# Mutations in a minibinder against an Acidobacteriaceae thioredoxin

The target is a thiol-disulfide isomerase or thioredoxin from Acidobacteriaceae, possibly one domain of the full protein.

Target sequence: MTGKTHTRNTLLRGLRTALAAAVLAAPLMLAAPMQAQILPHDATVGLHPHHIYPTIEAANGDIRDALAVARKTHKRVILDFGGDWCGDCQVLFLYFHQAPNQQIINQHFIIVPINVGHIDANLDIAKRYGVPAKGVPALAVLNEHGRLLYSQGNNEFSDMRHMDAQSVTAFLNKWKQ

Starting binder, 76 residues: MTEAEREAQAEEASEEILRLVQEAKGAPSADEKLRLLREGLRILEADPSVFPPDRRDLIRDVLSIFIDDAERERRQ

Modelled complex:
């Protein structure tokens, strides 16, 4: 049996006790921090995906809450299955937040991002709404009562990989009723 | 430059960058994907003051994800 006692050497590290000096640094922030303007525009190392999708565990509560708002406001609900790691999911988010889509969404929809992990979480929710558990982003549209009106796995284009700005606008206009 | 002119310039640049991202997705090789995506990054960084900071960061994050994916593909 090979040894299993290799975890003892890391106990003394990881403590960061840099506090008392932080108070004295406040006046220095008025000196116009040059660091914000020194970021090399050709070096994008260390950038993180935009945070779009909440915790995996939030999904059922978020759907319930969105339907409650949808009933009061007579809006439809879009379920957006994906993850922050997904480039196409980030592109879709960008399209949703551009004119005219942002205005259409604000007037007619409630968007519910559903975190599917790496296509290994909330697959029961995806299946319930007819969304295939293999490609993201994937959309479903519900009426204000939670009735499924559209899912990517049922009737139309099976994924968003061929979406462009006009296609997203056309989708929103089609389902905003 | 007026605010309206700046916004129009930012929107035109955003549309071109996203067009390059879409073209890269259909490109036949990782090297061609990287060429297109890096051209998108060049456009973004040519005059970053044109973009509102949150939009600039979002576009950079999109490009970074696709660049990382293409780099991974090339190494295989």
């Amino acid at each position: 049996m090979t040894g299993k006692t290799h975890t003892r050497n890391t106990l003394l590290r990881g403590l960061r006790t840099a506090l008392a000096a932080a108070v004295l640094a406040a006046p220095l922030m008025l000196a116009a921090p040059m660091q914000a303007q020194i970021l090399p525009h050709d070096a994008t190392v260390g950038l993180h995906p935009h945070h779009i999708y909440p915790t995996i565990e939030a999904a059922n509560g978020d759907i319930r809450d969105a339907l409650a708002v949808a009933r009061k406001t007579h809006k439809r609900v879009i379920l957006d299955f994906g993850g922050d790691w997904c480039g196409d999911c980030q592109v879709l988010f960008l399209y949703f937040h551009q004119a005219p889509n942002q205005q259409i969404i604000n007037q007619h929809f409630i968007i519910v991002p559903i975190n599917v992990g790496h296509i290994d979480a909330n697959l029961d929710i995806a299946k319930r709404y007819g969304v295939p558990a293999k490609g993201v982003p994937a959309l479903a549209v519900l009426n204000e009562h939670g009735r499924l009106l559209y899912s990517q796995g049922n009737n139309e284009f099976s994924d968003m990989r061929h979406m462009d700005a006009q296609s997203v606008t056309a989708f929103l206009n089609k389902w905003k009723q | 430059m007026t605010e309206a002119e700046r916004e129009a310039q930012a929107e035109e640049a955003s549309e071109e960058i996203l067009r390059l991202v879409q073209e890269a997705k259909g490109a036949p090789s990782a090297d061609e994907k990287l060429r297109l995506l890096r051209e998108g990054l060049r456009i973004l960084e040519a005059d970053p003051s044109v973009f509102p900071p949150d939009r600039r960061d979002l576009i950079r994050d999109v490009l970074s994800i696709f660049i990382d994916d293409a780099e991974r593909e090339r190494r295989q």

The site centers on a target helix that presents hydrophobic Val91, Phe93, Leu94 and Tyr95 among Gly87, Asp88, Gln90, His97 and Gln98. Beside it lies a second stretch of the target, from Ala43 to His50. The binder meets this surface with helices 1 and 3.

Every structure and outcome here is computed, and none comes from a binding measurement. Each variant is compared with the baseline, the best design so far. Residues belong to the binder unless marked as the target's.

1. What does Val62Trp do in helix 3? It is predicted to be severely damaging. Valine rests against target Gln90 and Val91, whereas the tryptophan variant cannot be placed reliably on the target. The large indole ring probably does not fit so close to the target helix.

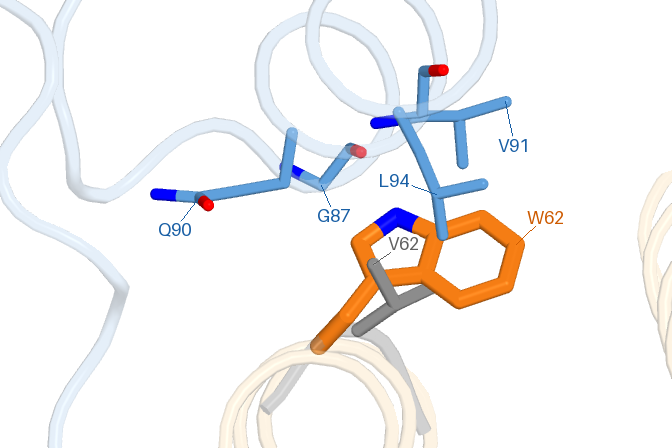
Val62Trp laid onto the baseline pose, with the old side chain gray, the new one orange, and target Gly87, Gln90, Val91 and Leu94 blue. In every panel, a dashed line is a polar contact in that particular model; a bond that most other predictions lack is treated as absent in the text.

2. How does Asp61Asn, also in helix 3, fare? Predicted binding is improved, and this variant becomes the baseline. Aspartate skims the target loop from Leu47 to His50, while the similarly sized but neutral asparagine skims target Pro49, His50 and Gln90. The binder shifts, and Ile65 loses its contact with target Pro49. Such light contacts do not explain the gain.

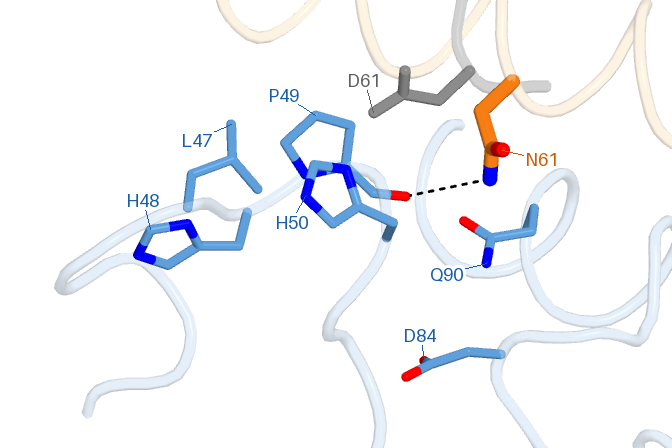
Asp61Asn beside target Leu47, His48, Pro49, His50 and Gln90.

3. What follows from combining Glu11Thr in helix 1 with Asp57Thr and Phe66Gln in helix 3? The variant underperforms badly in silico. In the baseline, Phe66 lies against target Gly87 and Asp88, Glu11 grazes target Gln98 and Ala99, and Asp57 has no lasting partner. The variant yields no dependable complex. Losing an aromatic cover over the glycine is a plausible cause, but that mutation is not tested alone.

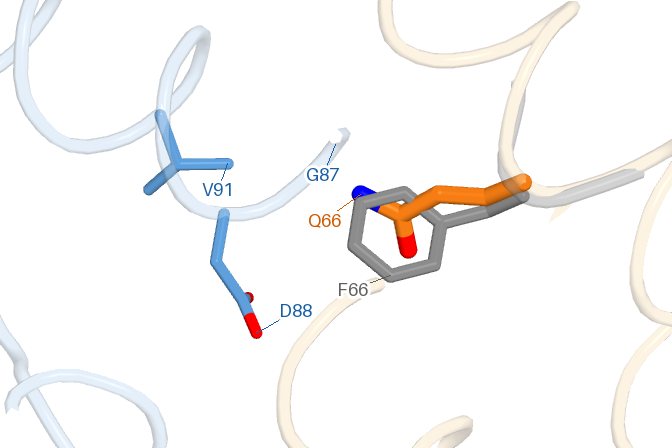
Phe66Gln laid onto the baseline pose, near target Gly87, Asp88 and Val91.

4. What is the effect of Leu18Tyr in helix 1? It is computed to be strongly unfavorable. Leucine meets the hydrophobic patch of target Val91, Leu94 and Tyr95, and with tyrosine the binder's placement becomes uncertain. A longer, rigid side chain ending in a hydroxyl may crowd this patch.

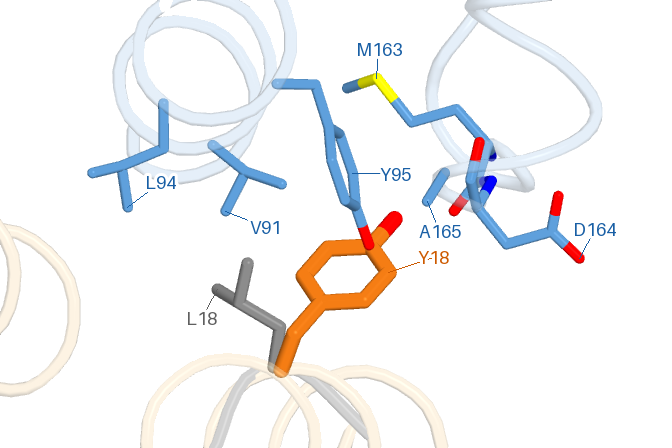
Leu18Tyr overlaid on the baseline pose, with target Val91, Leu94 and Tyr95.

5. How do Leu58Ala and Ile65Leu behave together in helix 3? Predicted binding is greatly reduced. Leu58 contacts target Gln90, Phe93 and Leu94, and Ile65 sits over target Gly87, but no reliable arrangement emerges once both are replaced. Alanine removes much of a hydrophobic side chain and leucine moves a branch point, so either could spoil the fit.

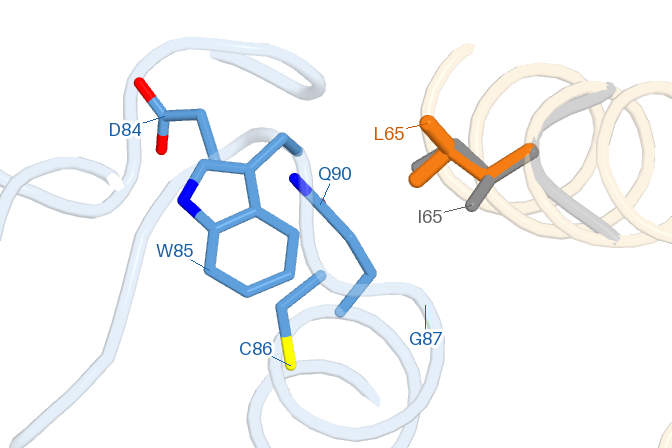
Ile65Leu laid onto the baseline pose, near target Trp85, Gly87 and Gln90.

6. What happens with Asp54Tyr, near the start of helix 3? This variant underperforms in silico. Aspartate has no consistent target contact, while tyrosine brushes target Asp42, Phe93 and His97. The binder moves, and Asn61 settles against target His50. The added contacts do not account for the loss.

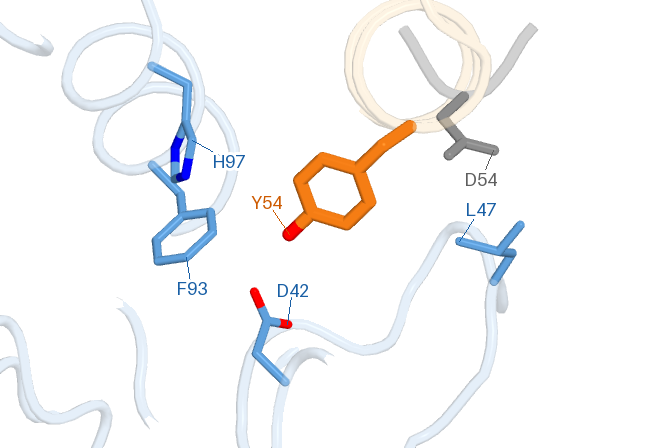
Asp54Tyr with target Asp42, Leu47, Phe93 and His97.

7. What comes of pairing Arg55Glu with Asn61Asp in helix 3? The pair is predicted to be advantageous and is carried forward. Arg55 only grazes target Leu94 and His97, whereas glutamate hydrogen-bonds to target Gln98. At position 61, the restored aspartate lies against target His50 and hydrogen-bonds to it, where asparagine makes only light contact. In the shifted pose, Ser14 also bonds to target Gln98, Leu58 reaches target His97 and Ser64 meets target Leu47, while Leu18 leaves target Val91. Arg55Glu is now the sole difference from the start, so the gain over that design belongs to it, perhaps because a carboxylate readily accepts a hydrogen bond from the glutamine's amide.

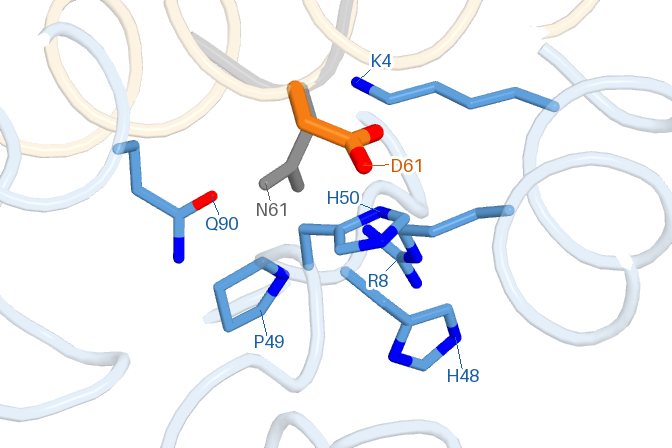
Asn61Asp near target His48, Pro49, His50 and Gln90, with the old binder laid onto the new pose.

8. How does Arg42Ala in helix 2 compare? It is computed to be unfavorable. Neither side chain holds a contact with the target, although the pose changes. The contacts offer no explanation, and an effect on the binder's own fold is only a possibility.

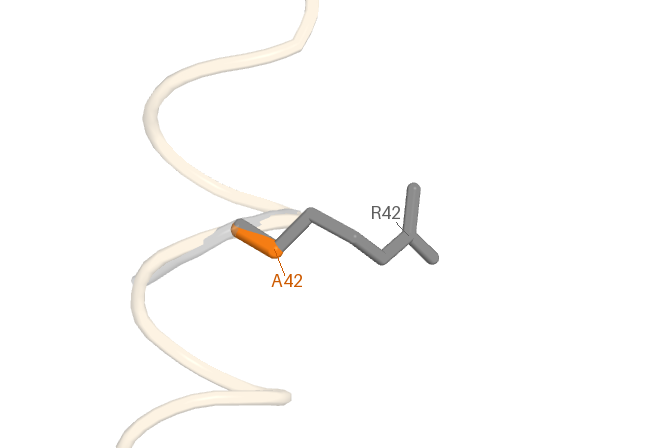
Arg42Ala with the old binder laid onto the new pose and no target residue close enough to draw.

9. What does Asp57Tyr do in helix 3? Predicted binding is sharply reduced. Asp57 has no regular partner on the target, yet the tyrosine variant has no well-defined binding position. Lost charge or added bulk could matter, but the contacts leave the cause open.

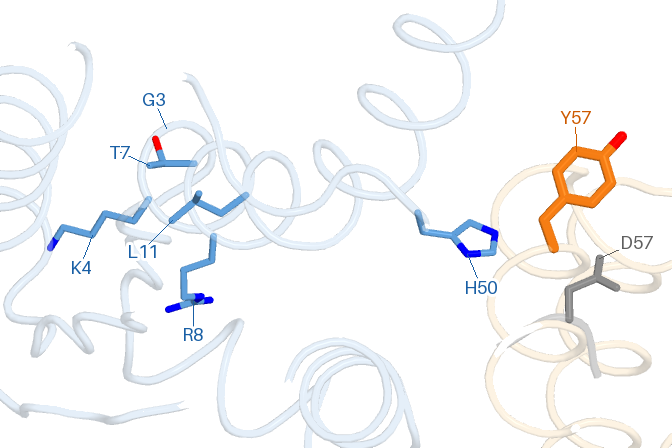
Asp57Tyr with target Lys4, Thr7, Arg8, Leu11 and His50.

10. What if helix 3 takes Asp54Gln, Asp57Ile and Asp61Arg at once? The combination is predicted to be highly damaging. Of these aspartates, only Asp61 engages the target, through its hydrogen bond and packing with target His50. The variant cannot be positioned with confidence. Removing three negative charges and adding a positive one may matter as much as losing that bond.

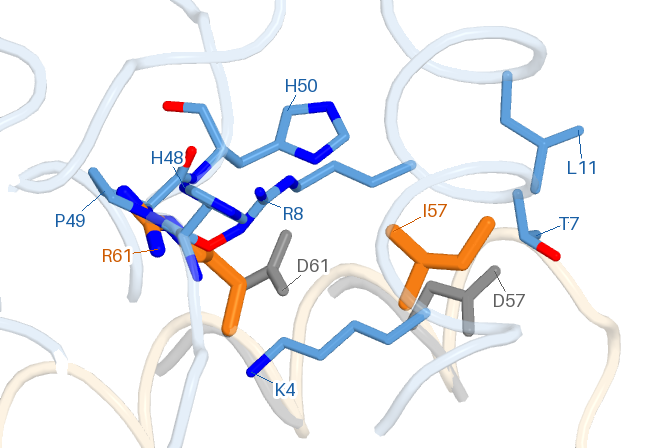
Asp61Arg and Asp57Ile overlaid on the baseline pose, near target Lys4, Arg8, Pro49 and His50.

11. How do Glu55Lys, Leu58Phe and Ile65Val fare along helix 3? They underperform in silico by a wide margin. In the baseline, Glu55 bonds to target Gln98, Leu58 nestles among target His50, Phe93, Leu94 and His97, and Ile65 meets target Pro49 and Gln90. No convincing complex is found for the variant. The reversed charge, the bulkier ring and the shortened side chain could each contribute.

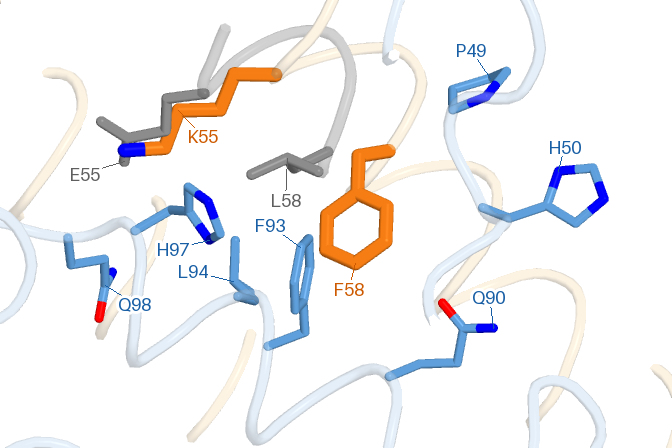
Leu58Phe and Glu55Lys with target His50, Phe93, Leu94, His97 and Gln98.

12. What results from Pro53Thr, Asp61Lys and Asp68Leu in helix 3? The set is computed to be very unfavorable. Position 53 stays out of contact. Lys61 rests on target Pro49 and His50, trading the aspartate's hydrogen bond for bonds to the backbone of target Val45 and His48. Leu68 gains a contact with target Thr44. As the binder shifts, Gln22 reaches target Tyr95 and Asp164, and Ile65 meets target Val45. However, Glu55 loses target Gln98, Leu58 loses target His97 and Ile59 loses target Leu94. The new contacts apparently cannot make up for these losses along the target helix.

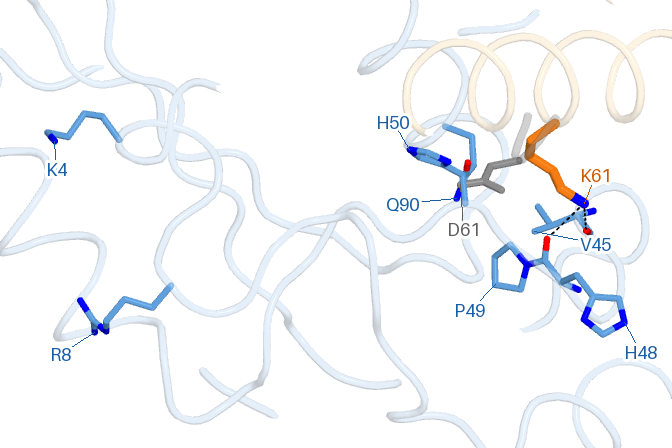
Asp61Lys beside target Val45, His48, Pro49 and His50.

13. What is the effect of Ser14Leu in helix 1 with Asp61Ser in helix 3? Predicted binding is reduced. Position 14 exchanges its hydrogen bond to target Gln98 for hydrophobic contact with target Leu94. Ser61 lies against target Pro49 and His50 without the aspartate's hydrogen bond, and Leu58 slips away from target His97 as the pose changes. Either missing hydrogen bond might explain the decline.

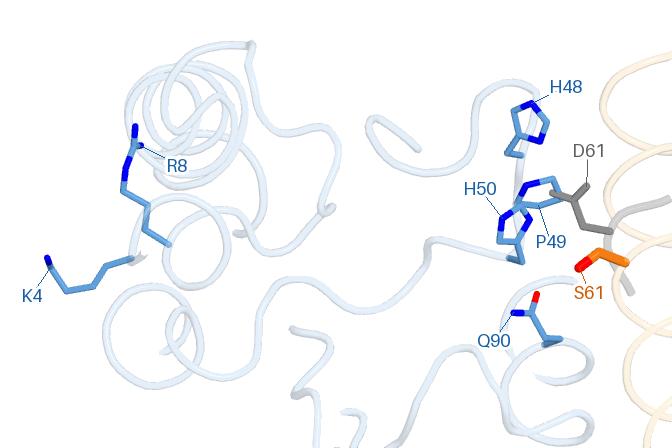
Asp61Ser beside target His48, Pro49, His50 and Gln90.

14. How do Asp68Ile, Glu71Arg and Arg75Met act at the far end of helix 3? The variant strongly outperforms the baseline in silico and replaces it. Asp68 has no steady partner, whereas isoleucine rests against target Leu47. Position 71 moves its hydrogen bond from target Thr44 to the backbone of target Ala43. Met75 gives up the arginine's faint contact with target His41 and Thr44, and the adjusted pose brings Ser64 against target His48. Covering an exposed leucine and donating a hydrogen bond to the backbone both seem helpful, but no single mutation can be credited.

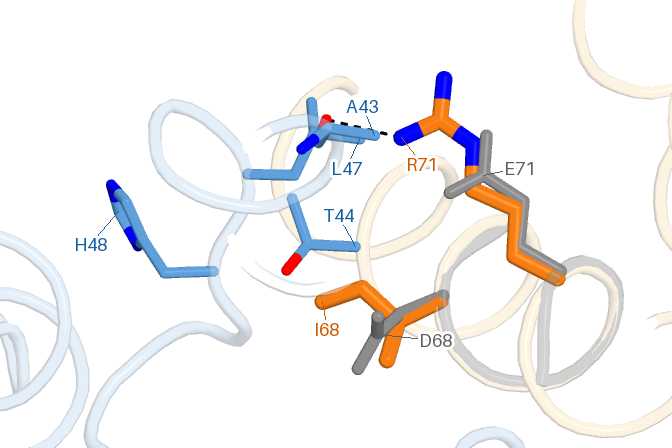
Glu71Arg and Asp68Ile near target Ala43, Thr44, Leu47 and His48, with the old binder laid onto the new pose.

15. What happens when Lys25Asp in helix 1 joins Asp69Tyr in helix 3? The pair is predicted to be severely damaging. Lys25 forms a salt bridge with target Asp88, while Asp69 only brushes target Trp85. The variant has no trustworthy pose. Turning an attractive charge pair into a repulsive one is a likely cause, though the tyrosine may contribute.

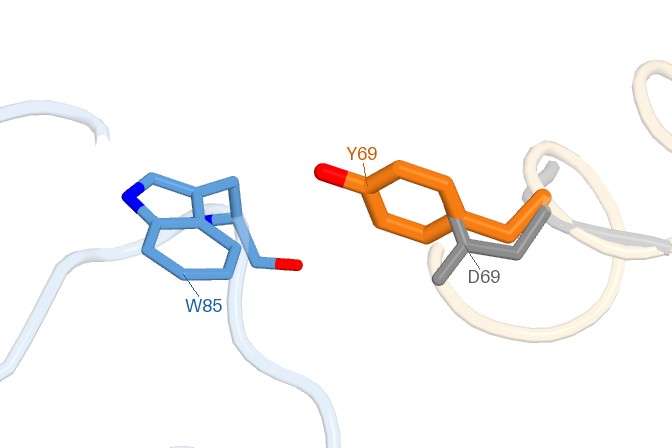
Asp69Tyr laid onto the baseline pose, beside target Trp85.

16. How does Asp54Asn in helix 3 fare? Predicted binding is greatly reduced. Asp54 makes no persistent target contact, yet its neutral counterpart leaves the binder without a reliable placement. The contacts do not explain this. Tyrosine here also underperforms, which suggests that the negative charge matters indirectly.

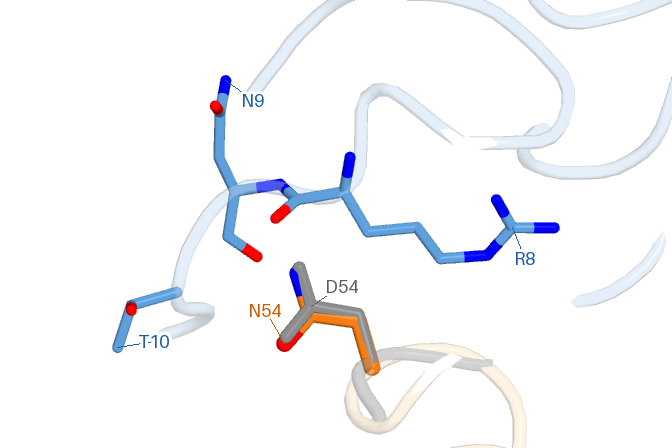
Asp54Asn overlaid on the baseline pose, near target Arg8, Asn9 and Thr10.

17. What comes of Gln22Met in helix 1 with Asp61Val and Ile65Leu in helix 3? Together they are computed to be strongly unfavorable. Gln22 only grazes target Arg161, but Asp61 lies on target Pro49 and bonds to target His50, and Ile65 fits against target Pro49, Trp85 and Gln90. The variant's position on the target is unresolved. Valine's side chain cannot hydrogen-bond and leucine has a different shape, so either may be responsible.

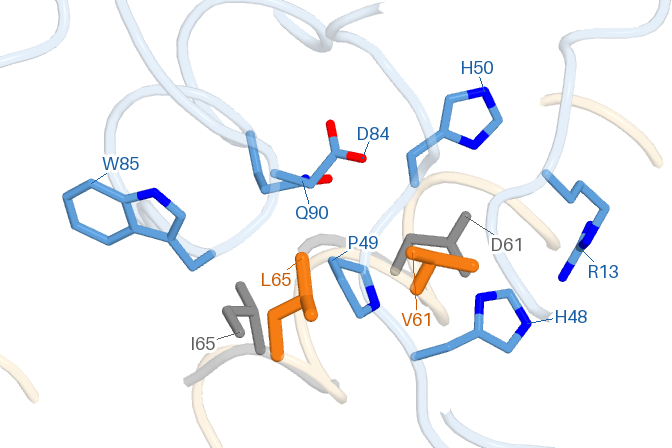
Ile65Leu and Asp61Val laid onto the baseline pose, near target Pro49, His50, Trp85 and Gln90.

The best design overall is variant 14, which carries Arg55Glu, Asp68Ile, Glu71Arg and Arg75Met. Its predicted binding is much improved over the start, and its interface is modelled with confidence.

Final sequence: MTEAEREAQAEEASEEILRLVQEAKGAPSADEKLRLLREGLRILEADPSVFPPDERDLIRDVLSIFIIDARRERMQ

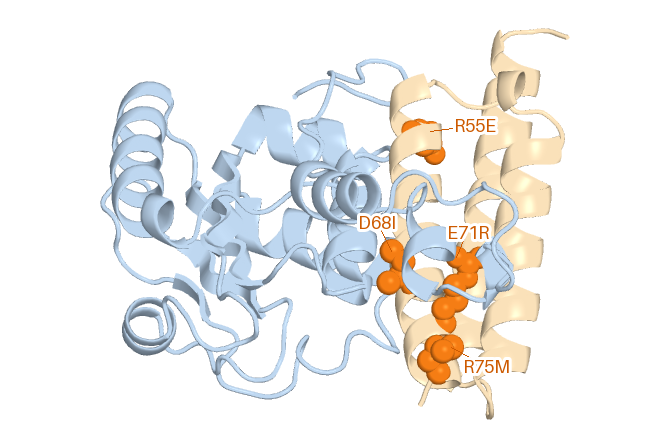
The final complex, with the target pale blue, the binder pale orange and the side chains that differ from the start as orange spheres.

Against this target, the predictions favor a closely fitted hydrophobic center. Leu18, Leu58, Ile59 and Val62 surround target Leu94, Phe66 covers target Gly87 and Val91, and Ile65 meets target Pro49, Trp85 and Gln90. Around that center they favor matched polar partners: Ser14 and Glu55 for target Gln98, Lys25 for target Asp88, and Asp61 for target His50, although asparagine does better at 61 in the starting background. Farther along helix 3, the favored combination puts small Ser64 and hydrophobic Ile68 against target Leu47, with Arg71 bonding to the backbone of target Ala43.

The predictions disfavor large aromatic rings at positions 18 and 62, and the tested replacements of Arg42, Asp54 and Asp57, even though these three lack steady target contacts. On the less certain evidence of combined mutations, they also argue against an acid at 25, a polar residue at 66, and changes of size or shape at 58 and 65.